User: The target is a DUF2004 domain-containing protein from Rhodobacterales.

Target sequence: MSNDEYETTAREAIKSLIGKPEGEDNVTLFLEHHLAELEPEYFSSTYGSTTPEATQIVDSLVFVHSWSSEDDGTVDVFDFSLPGSVTDYLLSVRFSGDEVKEISMES

Starting nanobody, numbered sequentially along the chain: QLQLVESGGGLVQAGGSMRLSCAASGFSDIFSIGWHRQAPGKQRELVAKIIGNYITYDDSVKGRFTISRDNTKNTVYLQMNSLKVEDTAVYYCAAKVESGRSFETYWGQGTQVTVSS

Backbone model:
Amino acid sequence: MSNDEYETTAREAIKSLIGKPEGEDNVTLFLEHHLAELEPEYFSSTYGSTTPEATQIVDSLVFVHSWSSEDDGTVDVFDFSLPGSVTDYLLSVRFSGDEVKEISMES
Amino acid sequence: QLQLVESGGGLVQAGGSMRLSCAASGFSDIFSIGWHRQAPGKQRELVAKIIGNYITYDDSVKGRFTISRDNTKNTVYLQMNSLKVEDTAVYYCAAKVESGRSFETYWGQGTQVTVSS
């Protein structure tokens, strides 16, 4: 799988957890934290609303970097965050082969 | 040392009210705190939580339940009004704390809420 295909798969996996119990410790935590802590002006300038839909925020995530969690040099982790460099928190998507194995909120 | 202690559960008639308390001790910083419940044969589900100034409720309890926090005492409350038989469950306090690069969730022992018709 190419890096572009990994990023697309990762974004789809993040989006699939919106509103799901499996997202409570990752995607939902990330969204709720930033809705609680960032200035309303960030959301209005970025999304056109101070209360944007979760899907708008997730669709706007920017790729930050990728890296290898194993000693074999295989790139298996893809990190995303909010546009505008407003947070140090990340949504990290870890792959095993071509499958998403873990999504976590990290700092 | 980190401890969450629920109180206030018990038996109540349908249509009644009940207030749960959760005392958090030993925590220096709490990222989010709230309530989950687990009915017999079901998975544990979110009821309400507070993260910063942001409050979230499950749709089944909106308008009936109110979560609040006393920051000076590290205590969170769940005011439950217009209780239904379907609200019967063990109610758990849960707190998320940042630990290194990740988050850990701490759970209380649970308090039984039983709503009789």

Expert: All structures and effects on binding here are computed rather than measured, with each outcome reflecting how a structure prediction model judges the interface.

User: What does Thr105→Arg in the binder's CDR3 do?

Expert: It gives a large predicted loss. Thr105 only grazes target Asp25, and although arginine might seem a natural partner for that acid, the mutant cannot be placed reliably on the target. The contacts leave the loss unexplained, and the starting design remains the parent.

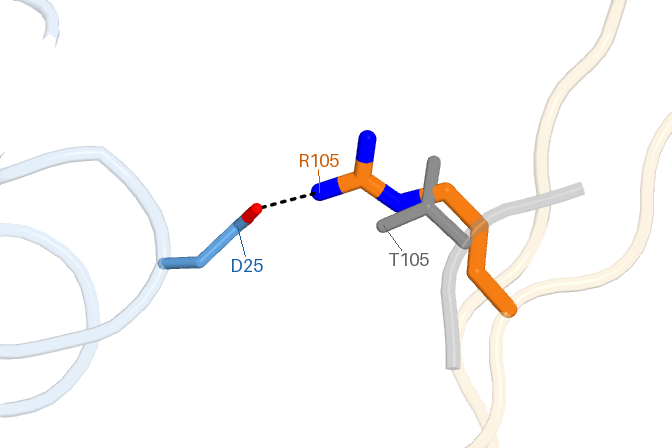
Binder Thr105→Arg beside target Asp25, with the old side chain gray, the new one orange and the target blue. Here and below, any dashes link polar atoms that lie close in one sampled model; a bond that most other predictions lack is treated as absent in the text.

User: What about Ser32→Ile in CDR1 together with Lys96→Arg in CDR3?

Expert: The modelled interface deteriorates sharply, and neither mutation is kept. In the parent, Ser32 brushes target Leu29, while Lys96 rests against target Leu29 and Asp25 and forms a salt bridge with the latter. The mutant has no dependable pose. Arginine preserves the charge, so added bulk or altered shape may be the problem, at either position.

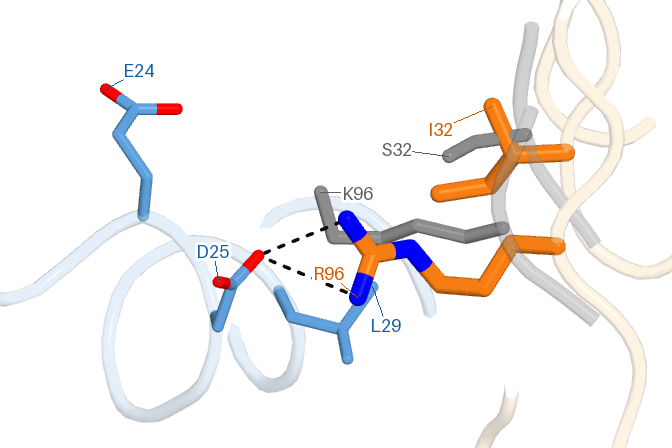
Binder Ser32→Ile and Lys96→Arg with target Glu24, Asp25 and Leu29.

User: How does Arg101→Leu in CDR3 fare?

Expert: A large loss is predicted, so the parent stands. Arg101 makes a salt bridge with target Glu106 and hydrogen bonds to the backbone of target Ser107. Leucine has neither a charge nor side-chain donors, which probably explains why no convincing complex emerges.

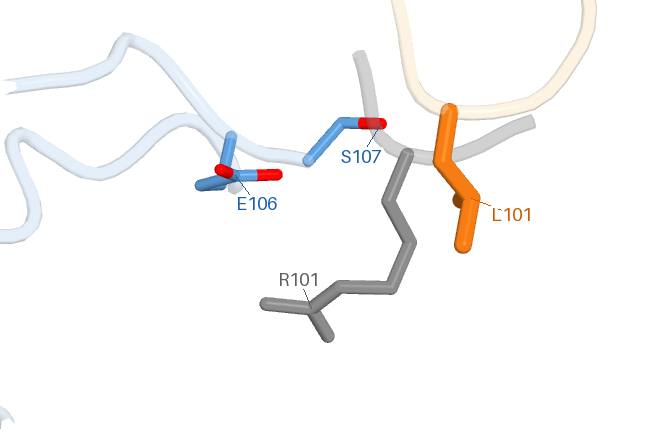
Binder Arg101→Leu with target Glu106 and Ser107.

User: And the neighbouring mutation, Ser102→Gly?

Expert: This is a predicted gain, and the mutant becomes the parent. Serine and glycine both make only glancing contact with target Met105. Elsewhere, binder Phe31 gains packing against target Tyr89, while binder Glu98 loses its hydrogen bond to target Ser107. Glycine permits backbone angles that other residues disfavor, so it may let CDR3 settle more comfortably.

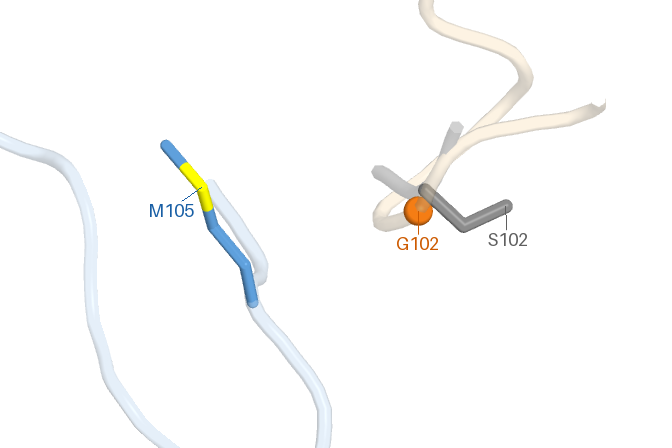
Binder Ser102→Gly beside target Met105.

User: What happens with Lys96→Val in CDR3?

Expert: The modelled interface deteriorates badly, and the parent keeps its lysine. The short, neutral valine gives up the salt bridge and packing with target Asp25 and scarcely reaches target Leu29. Binder Glu98 recovers its hydrogen bond to target Ser107, but that apparently cannot make up for leaving Asp25 without a positive partner.

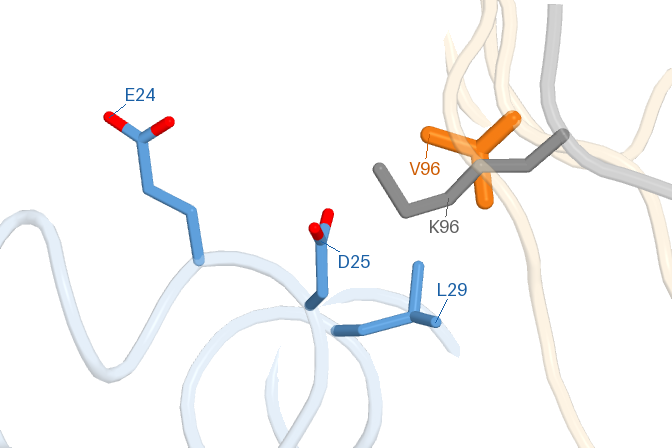
Binder Lys96→Val with target Glu24, Asp25 and Leu29.

User: What about Glu98→Arg, also in CDR3?

Expert: The result is a large predicted loss, and the mutation is dropped. Glu98 both lies against target Tyr89 and hydrogen bonds to it, whereas arginine keeps only the bond. Binder framework residue His36 also loses a hydrogen bond to target Glu24, and binder Lys96 stops packing against target Asp25. The longer, oppositely charged side chain seems to disturb more than its own site.

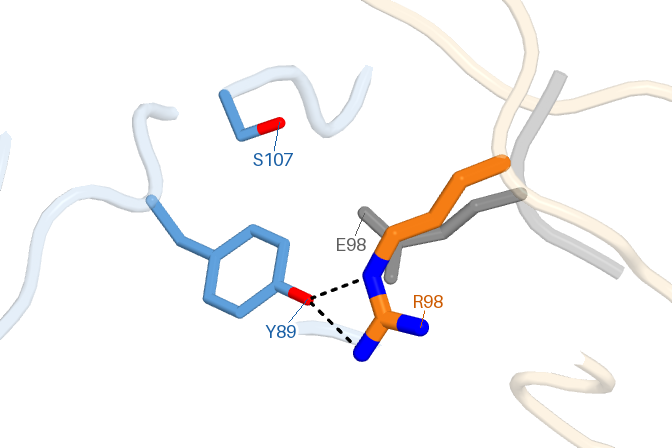
Binder Glu98→Arg with target Tyr89 and Ser107.

User: Suppose Ser32→Ala in CDR1 is paired with Thr105→Arg in CDR3.

Expert: That mutant shows a predicted loss and is set aside. Alanine gives up serine's faint contact with target Leu29. Arg105 forms salt bridges with target Glu24 and Asp25, where this parent's threonine has no persistent contact. Those bridges look favorable, so the contacts do not account for the result, and neither mutation can be singled out.

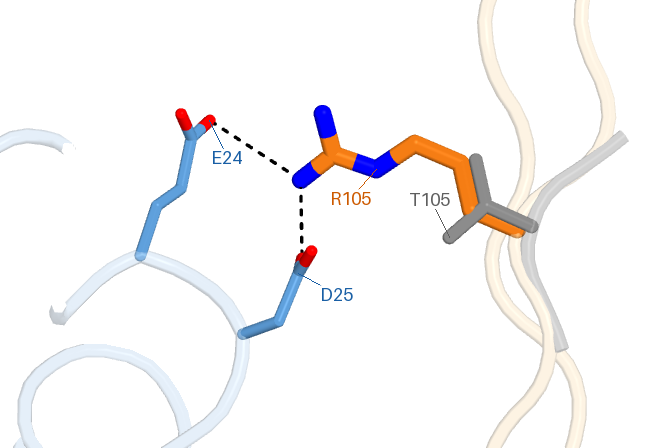
Binder Thr105→Arg with target Glu24 and Asp25.

User: How do Lys96→Trp and Phe103→Asn behave together in CDR3?

Expert: They bring a large predicted loss, leaving the parent unchanged. Lys96 normally pairs with target Asp25, and Phe103 lies against target Leu29 and Met105. The mutant, which finds no reliable pose, swaps the charge for a bulky ring and the hydrophobic ring for a small amide. Either mismatch could be responsible.

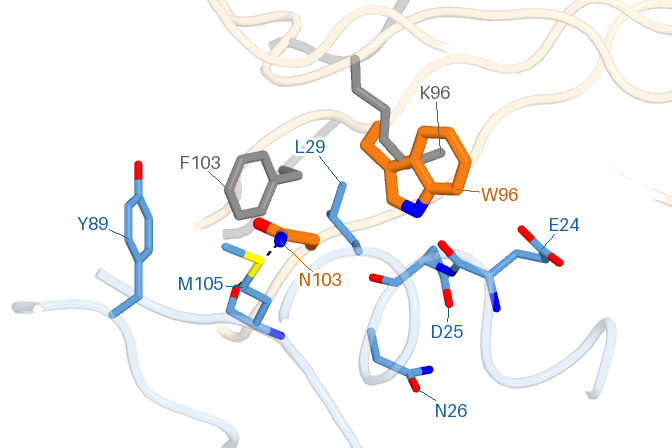
Binder Lys96→Trp and Phe103→Asn with target residues including Asp25, Leu29, Tyr89 and Met105.

User: And Gly102→Ala with Phe103→Tyr in the same loop?

Expert: The modelled interface deteriorates markedly, so both are discarded. Ala102 loses glycine's light touch on target Met105. Tyr103 still meets target Leu29 and adds a hydrogen bond to target His33, but leaves Met105.

The whole binder shifts: its Arg101 gains packing with target Tyr89 and Ser107, while its Phe31 comes away from Tyr89 and Met105 and its Ile51 from His33. The added hydroxyl, the added methyl or both may be displacing the hydrophobic contacts.

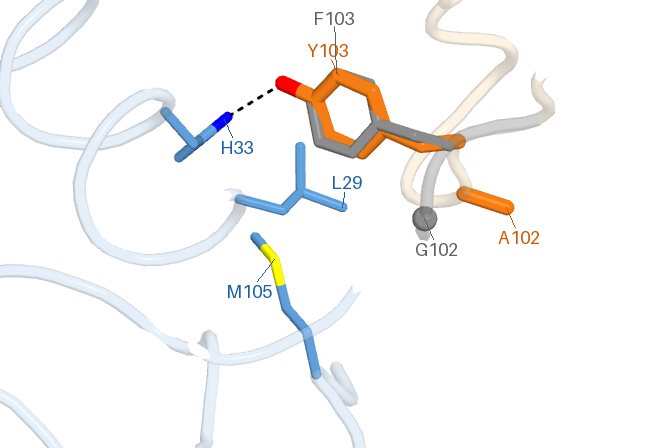
Binder Gly102→Ala and Phe103→Tyr with target Leu29, His33 and Met105, the old binder overlaid on the new pose.

User: What comes of Phe31→Val in CDR1 plus Arg101→His in CDR3?

Expert: A heavy loss is predicted, and the parent stays. Phe31 spans target Leu29, His33, Tyr89 and Met105, while Arg101 holds target Glu106 by a salt bridge and Ser107 by a bond between backbones. The mutant's placement is uncertain. Valine is probably too small to cover that patch, and histidine is shorter than arginine and mostly neutral, though their effects cannot be separated.

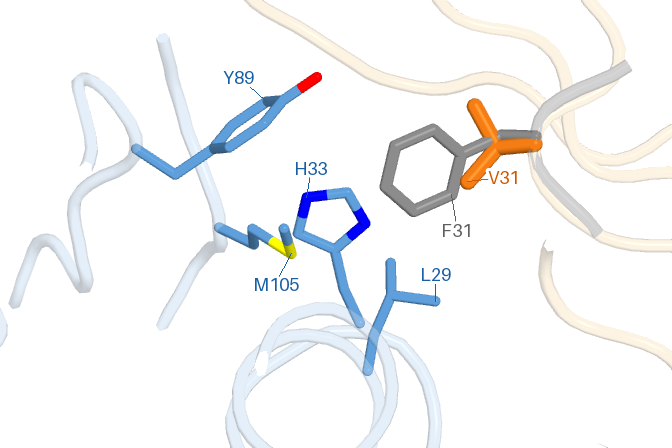
Binder Phe31→Val with target Leu29, His33, Tyr89 and Met105, the mutant overlaid on the parent's pose.

User: What about Arg101→Lys with Gly102→Phe in CDR3?

Expert: This too is a large predicted loss and is not carried forward. No trustworthy pose remains to show new contacts. Lysine could in principle still pair with target Glu106, but it lacks arginine's broad hydrogen-bonding group. Phenylalanine adds bulk and restricts the backbone where glycine just skims target Met105. Either could upset the loop.

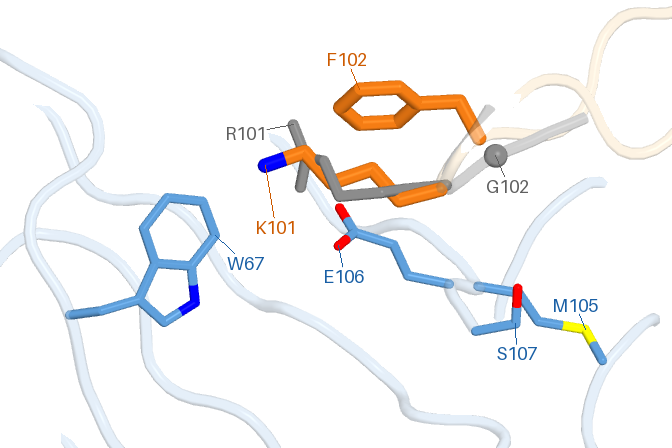
Binder Arg101→Lys and Gly102→Phe with target Trp67, Met105, Glu106 and Ser107.

User: What does Thr105→Arg do alone, now that the parent carries Gly102?

Expert: The modelled interface deteriorates, so threonine stays. Arginine turns a position with no lasting contact into a salt bridge with target Asp25. Binder Lys49 also gains a salt bridge with target Glu24, and binder Lys96 a hydrogen bond to that residue's backbone. These additions do not explain a loss, though Arg105 and Lys96 may be crowding like charges around the same acid.

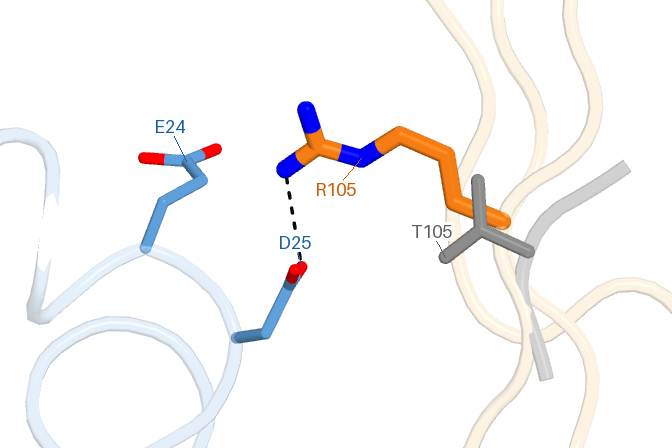
Binder Thr105→Arg near target Glu24 and Asp25.

User: How about Glu98→Asp and Phe103→Ile in CDR3?

Expert: The pair produces a large predicted loss and is rejected. Although both mutations preserve general chemical character, the mutant has no well-defined pose. Aspartate may fall short of target Tyr89, which Glu98 bonds to, and branched isoleucine may not cover target Leu29 and Met105 as the flat ring does.

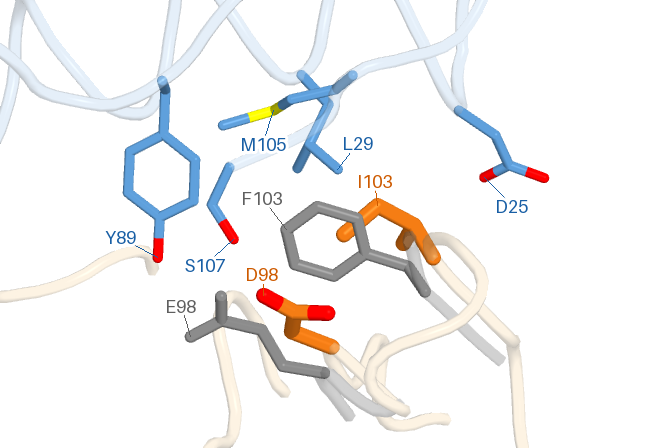
Binder Glu98→Asp and Phe103→Ile with target Asp25, Leu29, Tyr89, Met105 and Ser107.

User: And Gly100→Ser with Phe103→Arg, in that loop again?

Expert: The modelled interface deteriorates severely, and the parent is retained. Gly100 sits lightly against target Ser107, and Phe103 covers target Leu29 and Met105. The mutant cannot be positioned with confidence. A charge on that hydrophobic surface is a plausible cause, but serine could also constrain the loop.

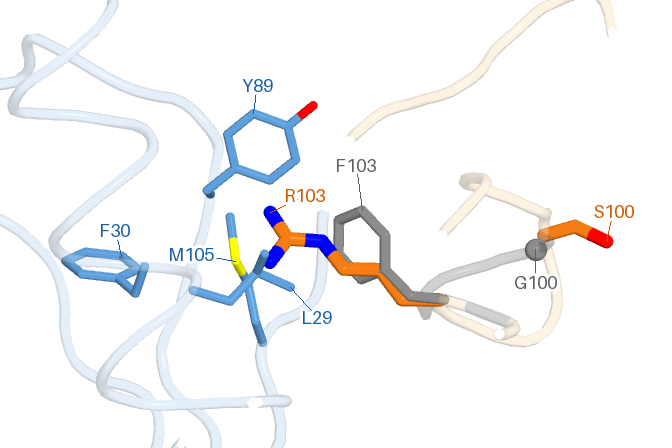
Binder Gly100→Ser and Phe103→Arg with target Leu29, Phe30, Tyr89 and Met105, the mutant overlaid on the parent's pose.

User: What happens when Lys96→Val and Thr105→Arg are combined in CDR3?

Expert: Together they give a predicted gain, and this mutant becomes the parent. Val96 only brushes target Asp25 and Leu29, giving up lysine's salt bridge, while Arg105 bridges to both target Glu24 and Asp25. Binder Lys49 also pairs with Glu24, and binder Glu98 regains its hydrogen bond to target Ser107.

Each mutation alone is a predicted loss on the same parent, so the benefit depends on the combination. A reasonable inference is that this acidic patch favors one positive residue from these two positions: valine alone leaves none, arginine alone makes two, and the pair hands the job to position 105.

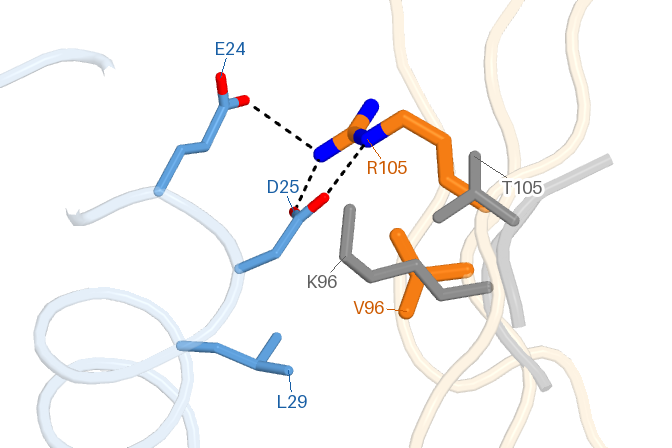
Binder Lys96→Val and Thr105→Arg with target Glu24, Asp25 and Leu29.

User: What does Ser32→Ala in CDR1 do on this parent?

Expert: The modelled interface improves, and Ala32 is carried forward. Both side chains make only marginal contact with target Leu29, so the contacts offer no clear reason. Removing a hydroxyl beside a hydrophobic residue, without adding bulk, may help.

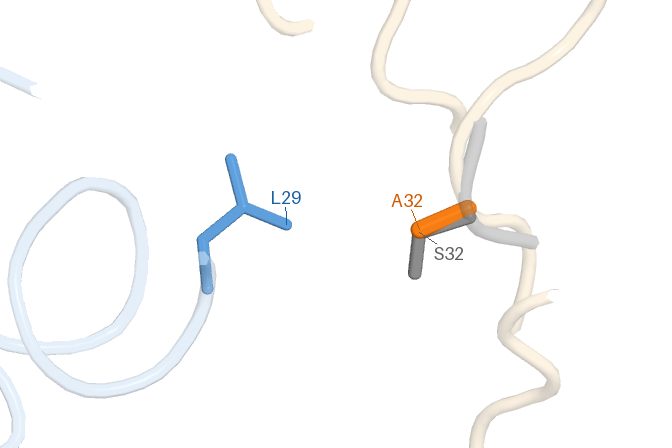
Binder Ser32→Ala beside target Leu29.

User: How does Gly100→His in CDR3 fare?

Expert: It is a predicted loss, so glycine stays. Histidine loses glycine's slight contact with target Ser107 and finds no stable replacement. Next door, binder Arg101 loses its salt bridge with target Glu106 and its backbone bond with Ser107, and binder Phe31 leaves target Tyr89. Glycine probably supports the loop shape that presents Arg101.

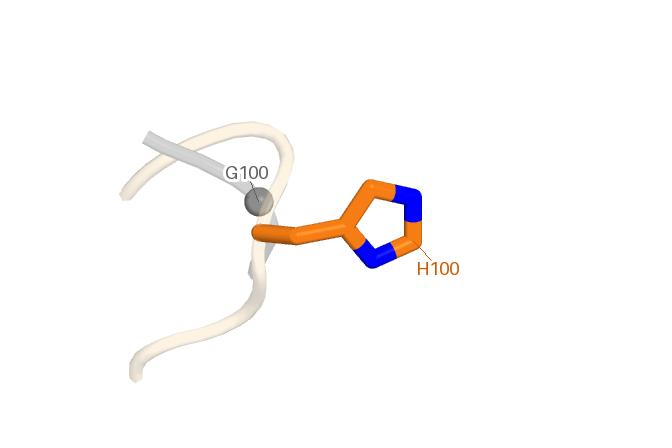
Binder Gly100→His, with no target residue near enough to be drawn.

User: What about Tyr54→Arg in CDR2?

Expert: Predicted binding is essentially unchanged, and the parent keeps tyrosine. Both residues lie along target Glu32, Leu35 and Ala36 on a helix. Arginine's long carbon stem seems able to stand in for the ring, with no evident benefit from its charge.

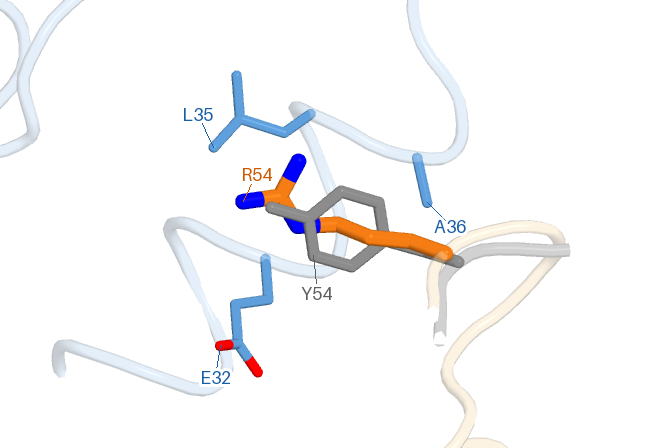
Binder Tyr54→Arg with target Glu32, Leu35 and Ala36.

User: Which design comes out best overall, and what does this target want from a binder?

Expert: The best carries Ser32→Ala, Lys96→Val, Ser102→Gly and Thr105→Arg. It shows a large predicted gain over the start and a confidently modelled interface.

Its sequence is: QLQLVESGGGLVQAGGSMRLSCAASGFSDIFAIGWHRQAPGKQRELVAKIIGNYITYDDSVKGRFTISRDNTKNTVYLQMNSLKVEDTAVYYCAAVVESGRGFERYWGQGTQVTVSS

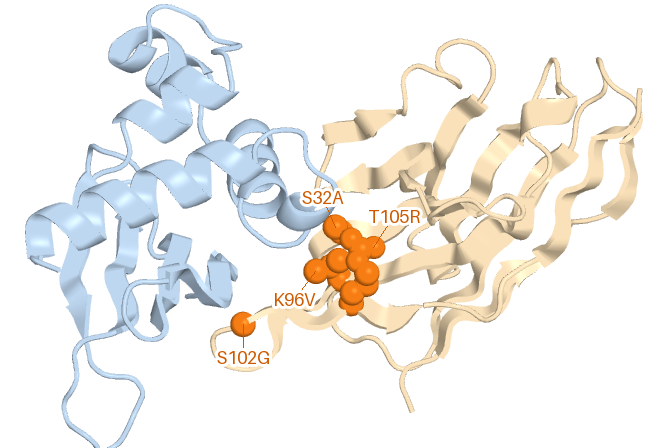
The whole final complex, with the target pale blue, the binder pale orange and side chains that differ from the start as orange spheres.

The predictions favor an aromatic center, with binder Phe31 and Phe103 covering target Leu29, Tyr89 and Met105. Every mutant replacing either ring fares much worse, although each also carries a second mutation. Beside them, binder Ile51 lies against target Glu32 and His33, and binder position 54 accepts tyrosine or arginine.

Around that center, they favor carefully placed polar groups. Binder Arg105 pairs with target Glu24 and Asp25, but helps only when binder position 96 is valine in place of lysine. Binder Lys49 bridges to target Glu24 and Glu32, with binder His36 also bonding to Glu24. Binder Glu98 bonds to target Tyr89 and Ser107, and binder Arg101 holds target Glu106 and the Ser107 backbone.

Small residues are preferred at the binder's lightly touching positions: alanine at 32 and glycine at 100 and 102. The predictions argue against enlarging these, reversing the charge at 98, making 101 hydrophobic, or having positive charges at both or neither of 96 and 105.